Fitting a minibinder to a response regulator

How do you cover a greasy patch bordered by negative charge? That is the problem posed by this site on a two-component system response regulator, where nonpolar side chains that favor burial sit beside acidic ones that need water or a polar partner.

Target sequence: MSAKILLLEDDFVLSEILLEFLQEQGYNVRLCDNAKDALDCAYEQYFDLWILDVKVPQGNGFDVLKELRECGKDTPAIFITSLDRIDDLHNGYKVGCDDYIKKPFELLELQCRINTLLKRPFLHTHKDFIILPNGFKFGILTQLLYDKSGIVIPLTQKESLLLSLLLQHKGSYVSQEIIFDTLWEYEQEPSEMSLRVYVKNLRKILGKDSILNQRGRGYCYNA

Starting minibinder, 63 residues long: SRDEFVEQYLPYFSPEEREALERLVEERFRERAERGDDGDDDEDLAREIASVFREIKRERRRR

Structure prediction before any mutation:
């Protein structure tokens, strides 16, 4: 059974190139050339993957994904875009995209990214819980940590914010500066010593290897 | 310009396909100029180029 892909791209030439390429690979492709139609299609039909251009008529791809995630859709999503500013990358991750590719790109690169996403289980997008090792669960909306029996493990507010931030960037290091900006309000003084205490406490609960630290890069949740 | 418009899509083609693309695009626009239809409407340009792209991709599949 061939995978079904939603393609949101308003550039007529590029959409034809991508459609031909994806169909040649055996995918069932629905092409939309504006944000409104993409939303309607994604609400009405099941797709295995969404490929979304950011700049499109009647909206934008960031808003399309944001709305679909808010309605509980967890379909894997790739943004394709000409945007290269760091703020734009952060916006994509804030709305819950799974990958990002900059135009122009190699068609084989897109193929590899599609194959990777179609194989991955999606444990970390807009679900009630993120599954952690040893049966632990973290509630994204509740900010609560649960043990394998479903009992709440108490965390301070700072510990919950830290864990949530690291889980949002699973597999990647989060810099100390970003952690400070997230955990402390603008008028508060960040504390490296306090951060070390929060990390230590989380490691006691989740395992000594659960959070990695590398000087100059910050902290990483070890998947 | 036409050359700049085509250049943005060349990365999506193999070197062999690019040679065929450039030849066919030149032929299509030469024919338009001979008819006196040399407008610079981006929509018309995109349609012509997309037609050439489809022809090249379909011809490659037949081989």
């Amino acid at each position: 059974m061939s995978a079904k892909i939603l393609l949101l791209e308003d550039d007529f030439v590029l959409s034809e190139i991508l459609l031909e390429f994806l169909q040649e690979q055996g995918y069932n492709v629905r092409l939309c050339d504006n944000a409104k139609d993409a939303l309607d299609c994604a609400y009405e039909q099941y797709f295995d993957l969404w490929i979304l251009d950011v700049k499109v008529p009647q909206g934008n791809g960031f808003d399309v994904l944001k709305e679909l995630r808010e309605c509980g859709k967890d379909t894997p999503a790739i943004f394709i875009t000409s945007l290269d500013r760091i703020d734009d990358l952060h916006n994509g991750y804030k709305v819950g995209c799974d990958d990002y590719i900059k135009k122009p790109f190699e068609l084989l690169e897109l193929q590899c990214r599609i194959n990777t996403l179609l194989k991955r289980p999606f444990l970390h997008t807009h679900k009630d819980f993120i599954i952690l090792p040893n049966g632990f669960k973290f509630g994204i909306l509740t900010q609560l940590l649960y043990d394998k029996s479903g009992i709440v493990i108490p965390l301070t507010q700072k510990e919950s914010l830290l864990l949530s931030l690291l889980l949002q960037h699973k597999g990647s290091y989060v810099s100390q500066e970003i952690i400070f900006d997230t955990l402390w309000e603008y008028e508060q003084e960040p504390s490296e010593m306090s951060l070390r205490v929060y990390v230590k406490n989380l490691r006691k609960i989740l395992g000594k290897d659960s959070i990695l630290n590398q000087r100059g890069r910050g902290y990483c949740y070890n998947a | 310009s036409r050359d700049e418009f085509v250049e943005q899509y060349l990365p999506y083609f193999s070197p062999e396909e690019r040679e065929a693309l450039e030849r066919l695009v030149e032929e299509r626009f030469r024919e338009r100029a001979e008819r006196g239809d040399d407008g610079d409407d981006d929509e018309d340009l995109a349609r012509e180029i997309a037609s050439v792209f489809r022809e090249i991709k379909r011809e490659r599949r037949r081989r």

Nothing here is measured: all structures and binding effects are computational predictions.

At the start, the binder's first helix lays Tyr9 and Tyr12 against the target's Leu14 and Ile17, while its third helix points Arg54 and Arg61 at target glutamates. Each mutant is made from the running best.

Problem: Does changing the binder's Phe5 to Ile and Tyr9 to Arg enhance affinity?

Solution: No, predicted affinity is greatly diminished. Both rings touch target Val13, and Tyr9 also hydrogen-bonds to target Asp11. The mutant has no reliable pose. Arginine may suit the acid but not its greasy neighbors, though either mutation could be responsible.

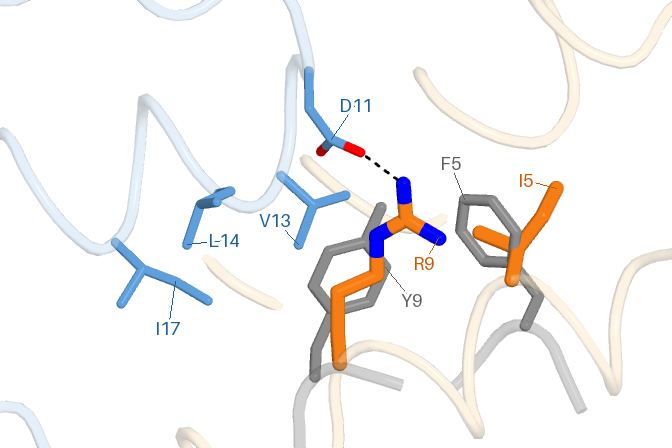
Tyr9 to Arg and Phe5 to Ile near target Asp11, Val13, Leu14 and Ile17, with old side chains gray, new ones orange and target residues blue. Only one of the repeated predictions is pictured each time, with dashes for its possible hydrogen bonds; some don't hold up in repeat predictions, and the text doesn't count them.

Problem: With Phe13 to Met and Arg60 to Ile, does the binder gain or lose affinity?

Solution: It gains predicted affinity, and both mutations carry forward. In the binder's loop, Met13 only grazes target Ile17, where phenylalanine packed; position 60 makes no lasting contact either way. Binder Ile49 replaces Phe5 and Phe53 against target Val13, while Phe53 reaches target Glu20 and Lys57 forms a salt bridge with target Glu24. This rearrangement may explain the gain.

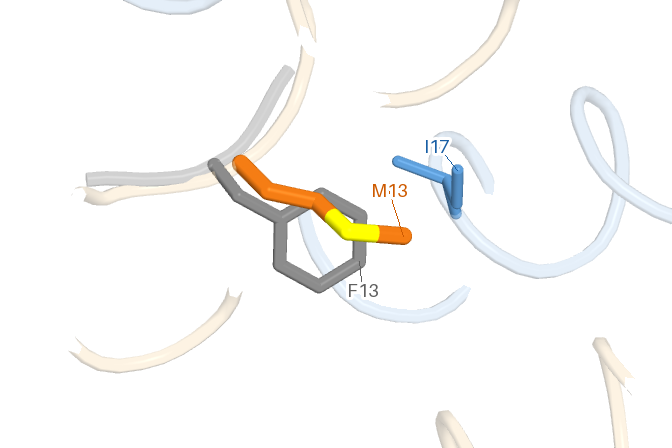
Phe13 to Met beside target Ile17.

Problem: Are Tyr12 to Phe and Ala50 to Leu worth making in the binder?

Solution: Probably not; binding is predicted to fall sharply, with no dependable pose. Tyr12, nestled against target Leu14, Ile17, Pro104 and Phe105, loses its hydroxyl, while position 50 grows beside the target's Phe12. Either could spoil the fit.

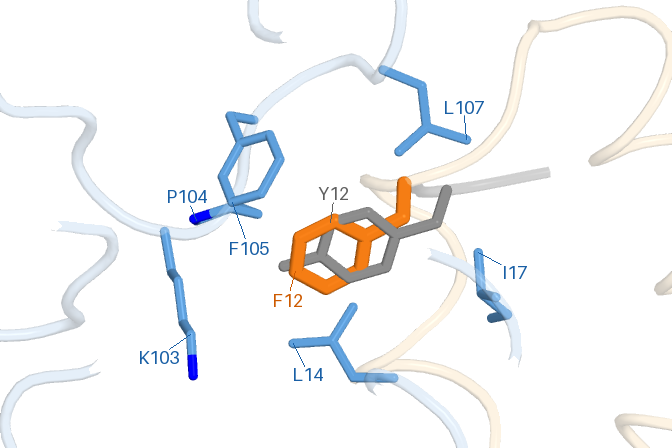
Tyr12 to Phe among target Leu14, Ile17, Pro104 and Phe105.

Problem: Does a binder with Pro11 to Val, Tyr12 to Phe and Met13 to Glu show enhanced affinity?

Solution: No, modelled affinity is far lower. These neighbors originally touch target Pro104, Ile17 or both, and their replacements cannot be placed with confidence, so the individual effects are unclear.

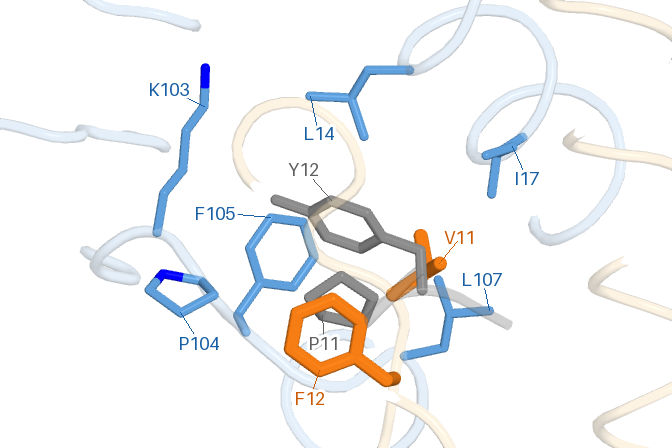
Tyr12 to Phe and Pro11 to Val near target Ile17, Pro104 and Phe105.

Problem: Do Tyr12 to Asp, Ile49 to Val and Arg54 to Lys raise or lower the binder's affinity?

Solution: They lower predicted affinity steeply, and no convincing pose emerges. Putting a charge where Tyr12 meets nonpolar surface is a plausible cause, but the side chains packing against target Val13 and pairing with target Glu16 change too.

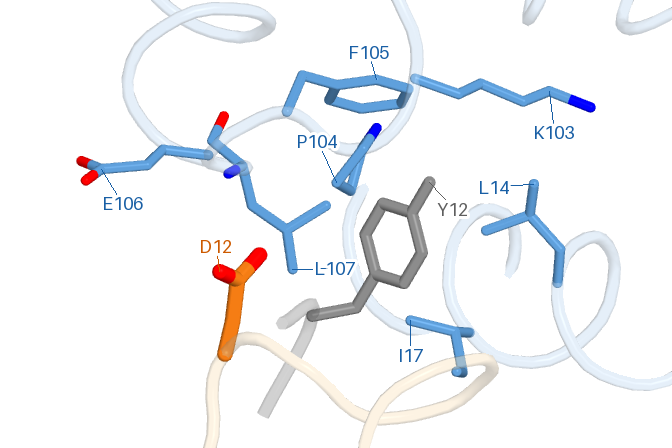
Tyr12 to Asp, laid onto the earlier pose, near target Leu14, Ile17 and Pro104.

Problem: Would Ala46 to Leu, Phe53 to Tyr and Arg61 to Lys pay off in the binder's third helix?

Solution: Probably not; weaker binding is expected. Leu46 presses against target Phe12 and Val13, which alanine only brushed. The ring at 53 keeps target Ile17 but trades Glu20 for Glu16, and Lys61 retains salt bridges to target Glu20 and Glu24. These contacts don't explain the loss.

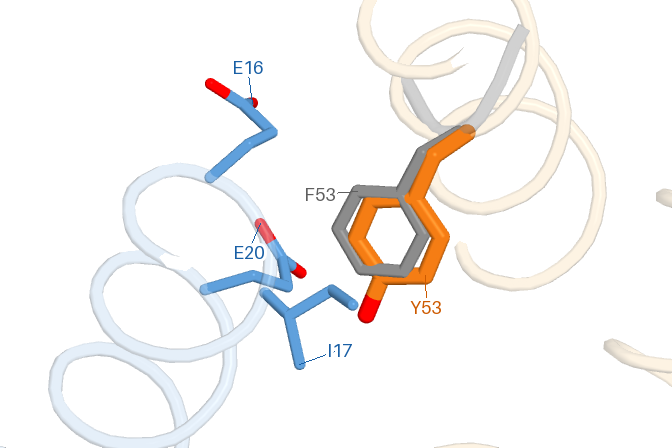
Phe53 to Tyr near target Glu16, Ile17 and Glu20, with the old binder laid onto the new pose.

Problem: Do Tyr9 to His and Arg54 to Glu enhance the binder's affinity?

Solution: No, computed affinity is much diminished, and the pose is uncertain. Histidine may not reproduce tyrosine's hydrogen bond and packing, while Glu54 could repel target Glu16, arginine's former partner.

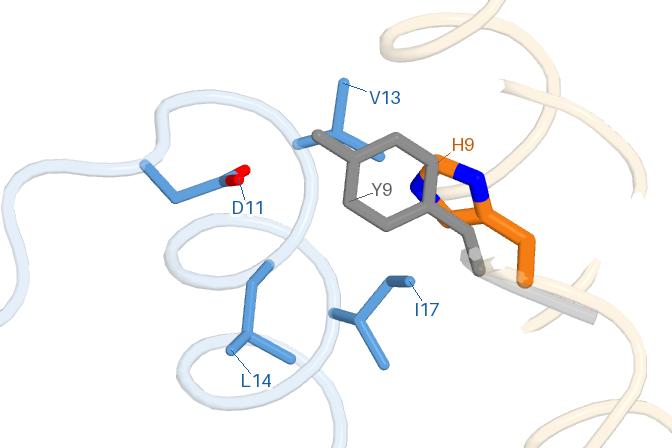
Tyr9 to His, laid onto the earlier pose, near target Asp11, Val13 and Leu14.

Problem: Does the binder gain or lose affinity with Tyr12 to Ile alone?

Solution: It is predicted to lose heavily, with no settled pose. Greasiness alone seems insufficient: a short, branched side chain probably cannot span from target Leu14 and Ile17 to the loop at Pro104 and Phe105 as tyrosine does.

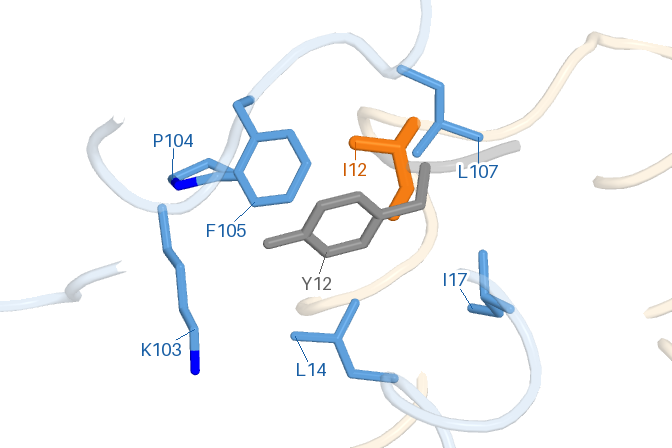
Tyr12 to Ile, laid onto the earlier pose, near target Leu14, Ile17, Pro104 and Phe105.

Problem: Is it worth pairing Tyr12 to Phe with Ala46 to Ile in the binder?

Solution: Probably not; a large drop is predicted, without a trustworthy pose. Isoleucine may crowd target Phe12 and Val13, which Ala46 skims. Still, removing binder Tyr12's hydroxyl again accompanies a loss, suggesting it matters despite having no identified hydrogen bond to the target.

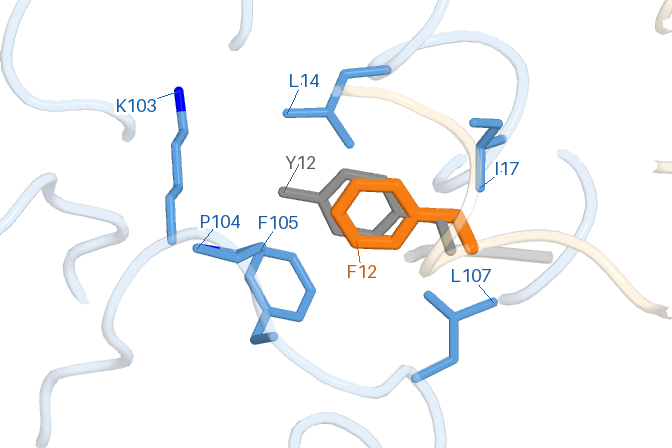
Tyr12 to Phe beside target Leu14, Ile17, Pro104 and Phe105.

Problem: Does the binder's Phe53 to Tyr, by itself, enhance affinity over the running best?

Solution: Yes, predicted affinity is enhanced, and Tyr53 is kept. Both rings lie against target Ile17 and Glu20, so the contacts offer no explanation, though a hydroxyl may suit this polar border. The earlier loss with Tyr53 probably involved its companion mutations.

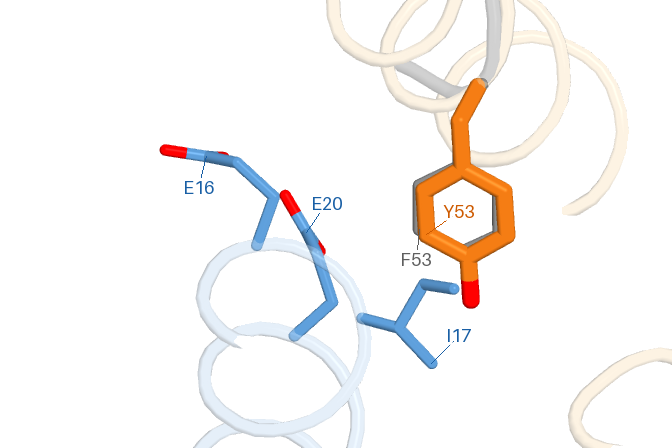
Phe53 to Tyr beside target Glu16, Ile17 and Glu20.

Problem: Do Asp44 to Val, Glu48 to Val and Arg54 to Leu strengthen or weaken the binder's hold?

Solution: They strengthen modelled binding, and all three join the running best. Position 54 gives up its salt bridge to target Glu16 and instead packs against target Glu20. Positions 44 and 48 have no persistent target contact before or after, so any contribution is probably indirect. No single mutation can take the credit.

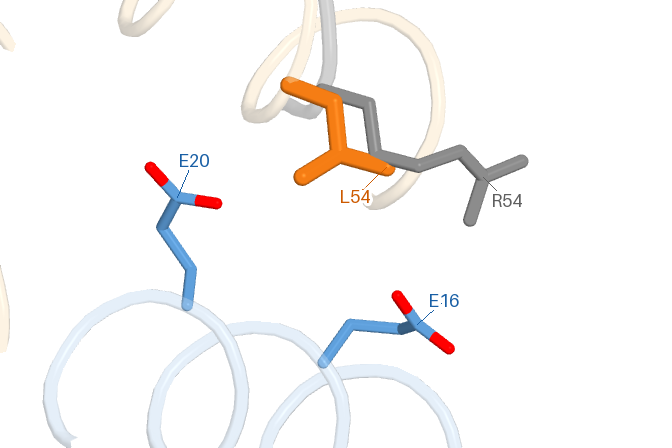
Arg54 to Leu near target Glu16 and Glu20.

Problem: Is Tyr9 to Val worthwhile for the binder?

Solution: Probably not; much weaker binding is expected. Valine keeps target Ile17 but loses Val13, Leu14 and the Asp11 hydrogen bond. Binder Pro11 and Tyr12 also leave target Pro104. Binder Gln8 now bonds to Asp11, apparently without making up the difference.

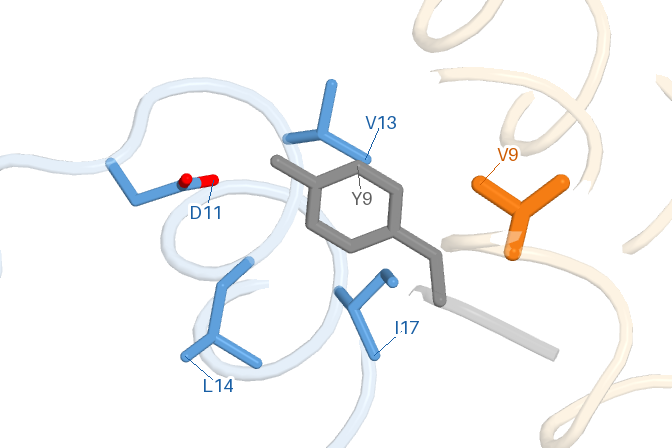
Tyr9 to Val near target Asp11, Val13, Leu14 and Ile17.

Problem: Does Ala50 to Gln improve the binder's affinity?

Solution: No, predicted affinity falls a long way. Alanine fits against target Phe12 and Glu16; glutamine keeps only Phe12. Binder Tyr9 loses target Leu14 and Ile17, and Ile49 loses target Val13, suggesting that the longer side chain disturbs how both helices sit.

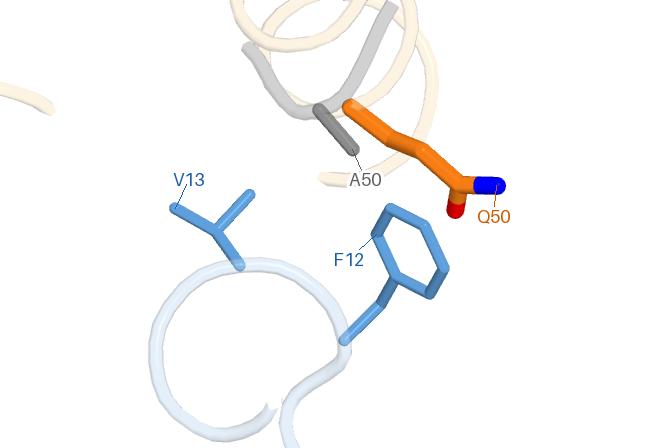
Ala50 to Gln near target Phe12 and Val13, with the old binder laid onto the new pose.

Problem: With Tyr9 to Gln and Ile49 to Thr, does the binder gain or lose affinity?

Solution: It loses a great deal of computed affinity and has no clear pose. Both original residues cover target Val13, a job that smaller, polar replacements probably do poorly.

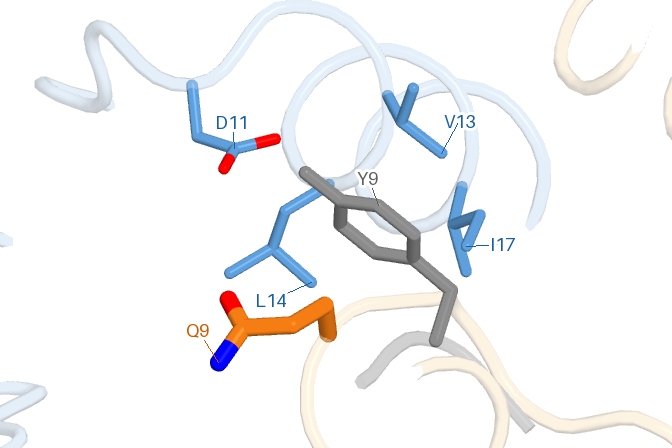
Tyr9 to Gln, laid onto the earlier pose, near target Asp11 and Val13.

Problem: Are Tyr12 to Phe, Met13 to Asn and Ala50 to Val worth adding to the binder?

Solution: Probably not; predicted binding drops steeply, leaving the pose unresolved. The mutant removes the tyrosine hydroxyl, adds polarity near target Ile17 and adds bulk near target Phe12. Any of these could contribute.

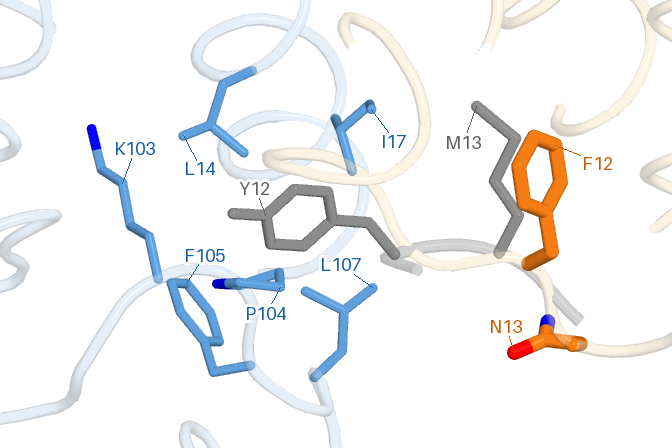
Tyr12 to Phe and Met13 to Asn, laid onto the earlier pose, near target Leu14, Ile17 and Pro104.

Problem: Does the binder's Tyr9 to Lys enhance affinity?

Solution: No, modelled affinity is greatly diminished. Lysine touches target Asp11 but loses tyrosine's hydrogen bond and nonpolar contacts. The pose shifts, with binder Pro11 displacing Tyr12 from target Leu14 and Ile17. Opposite charge seems a poor substitute for the ring's fit.

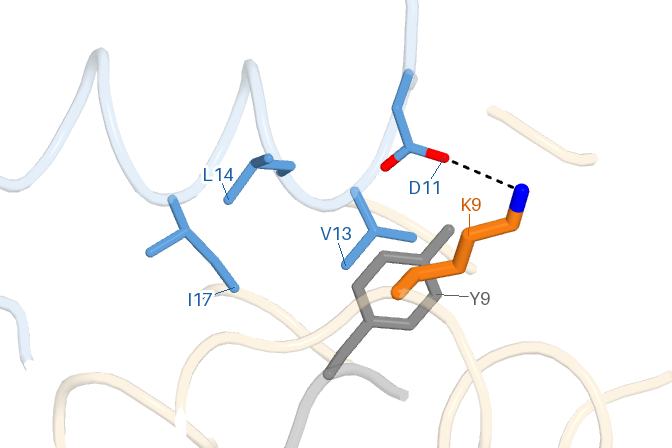
Tyr9 to Lys near target Asp11, Val13, Leu14 and Ile17.

Problem: Do Tyr9 to His, Ala46 to Ile and Ala50 to Ser raise or lower the binder's affinity?

Solution: They lower predicted affinity sharply, and no firm pose remains. Losing Tyr9's reach from target Asp11 to Ile17 is a likely cause, though both alanines beside target Phe12 change as well.

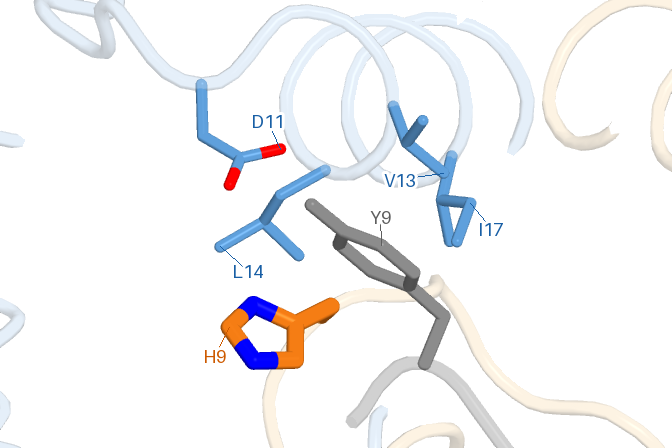
Tyr9 to His, laid onto the earlier pose, near target Asp11, Val13, Leu14 and Ile17.

The best design overall combines Phe13 to Met, Asp44 to Val, Glu48 to Val, Phe53 to Tyr, Arg54 to Leu and Arg60 to Ile. It is predicted to bind far better than the start, through a confidently modelled interface.

Final sequence: SRDEFVEQYLPYMSPEEREALERLVEERFRERAERGDDGDDDEVLARVIASVYLEIKREIRRR

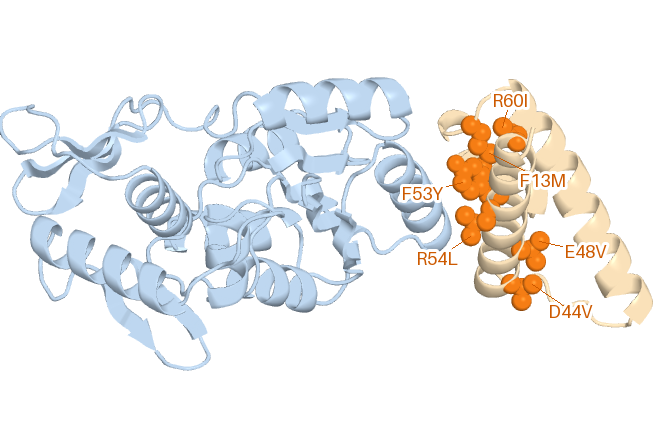
The final complex, with the target pale blue, the binder pale orange and side chains that differ from the start as orange spheres.

So what does this target want? The predictions favor two tyrosines on the binder's first helix: Tyr9 to hydrogen-bond with target Asp11 while covering Val13, Leu14 and Ile17, and Tyr12 to link that patch to target Pro104 and Phe105, with binder Pro11 alongside.

On the third helix, they favor nonpolar Ile49 over target Val13, small Ala50 against target Phe12 and Glu16, and Tyr53 across target Ile17 and Glu20. Binder Leu54 packs at the acidic border, where Lys57 and Arg61 supply positive charge; a salt bridge to target Glu16 appears dispensable. They argue against replacing Tyr9 or Tyr12, against enlarging Ala50 and, less certainly because it never changes alone, against enlarging Ala46.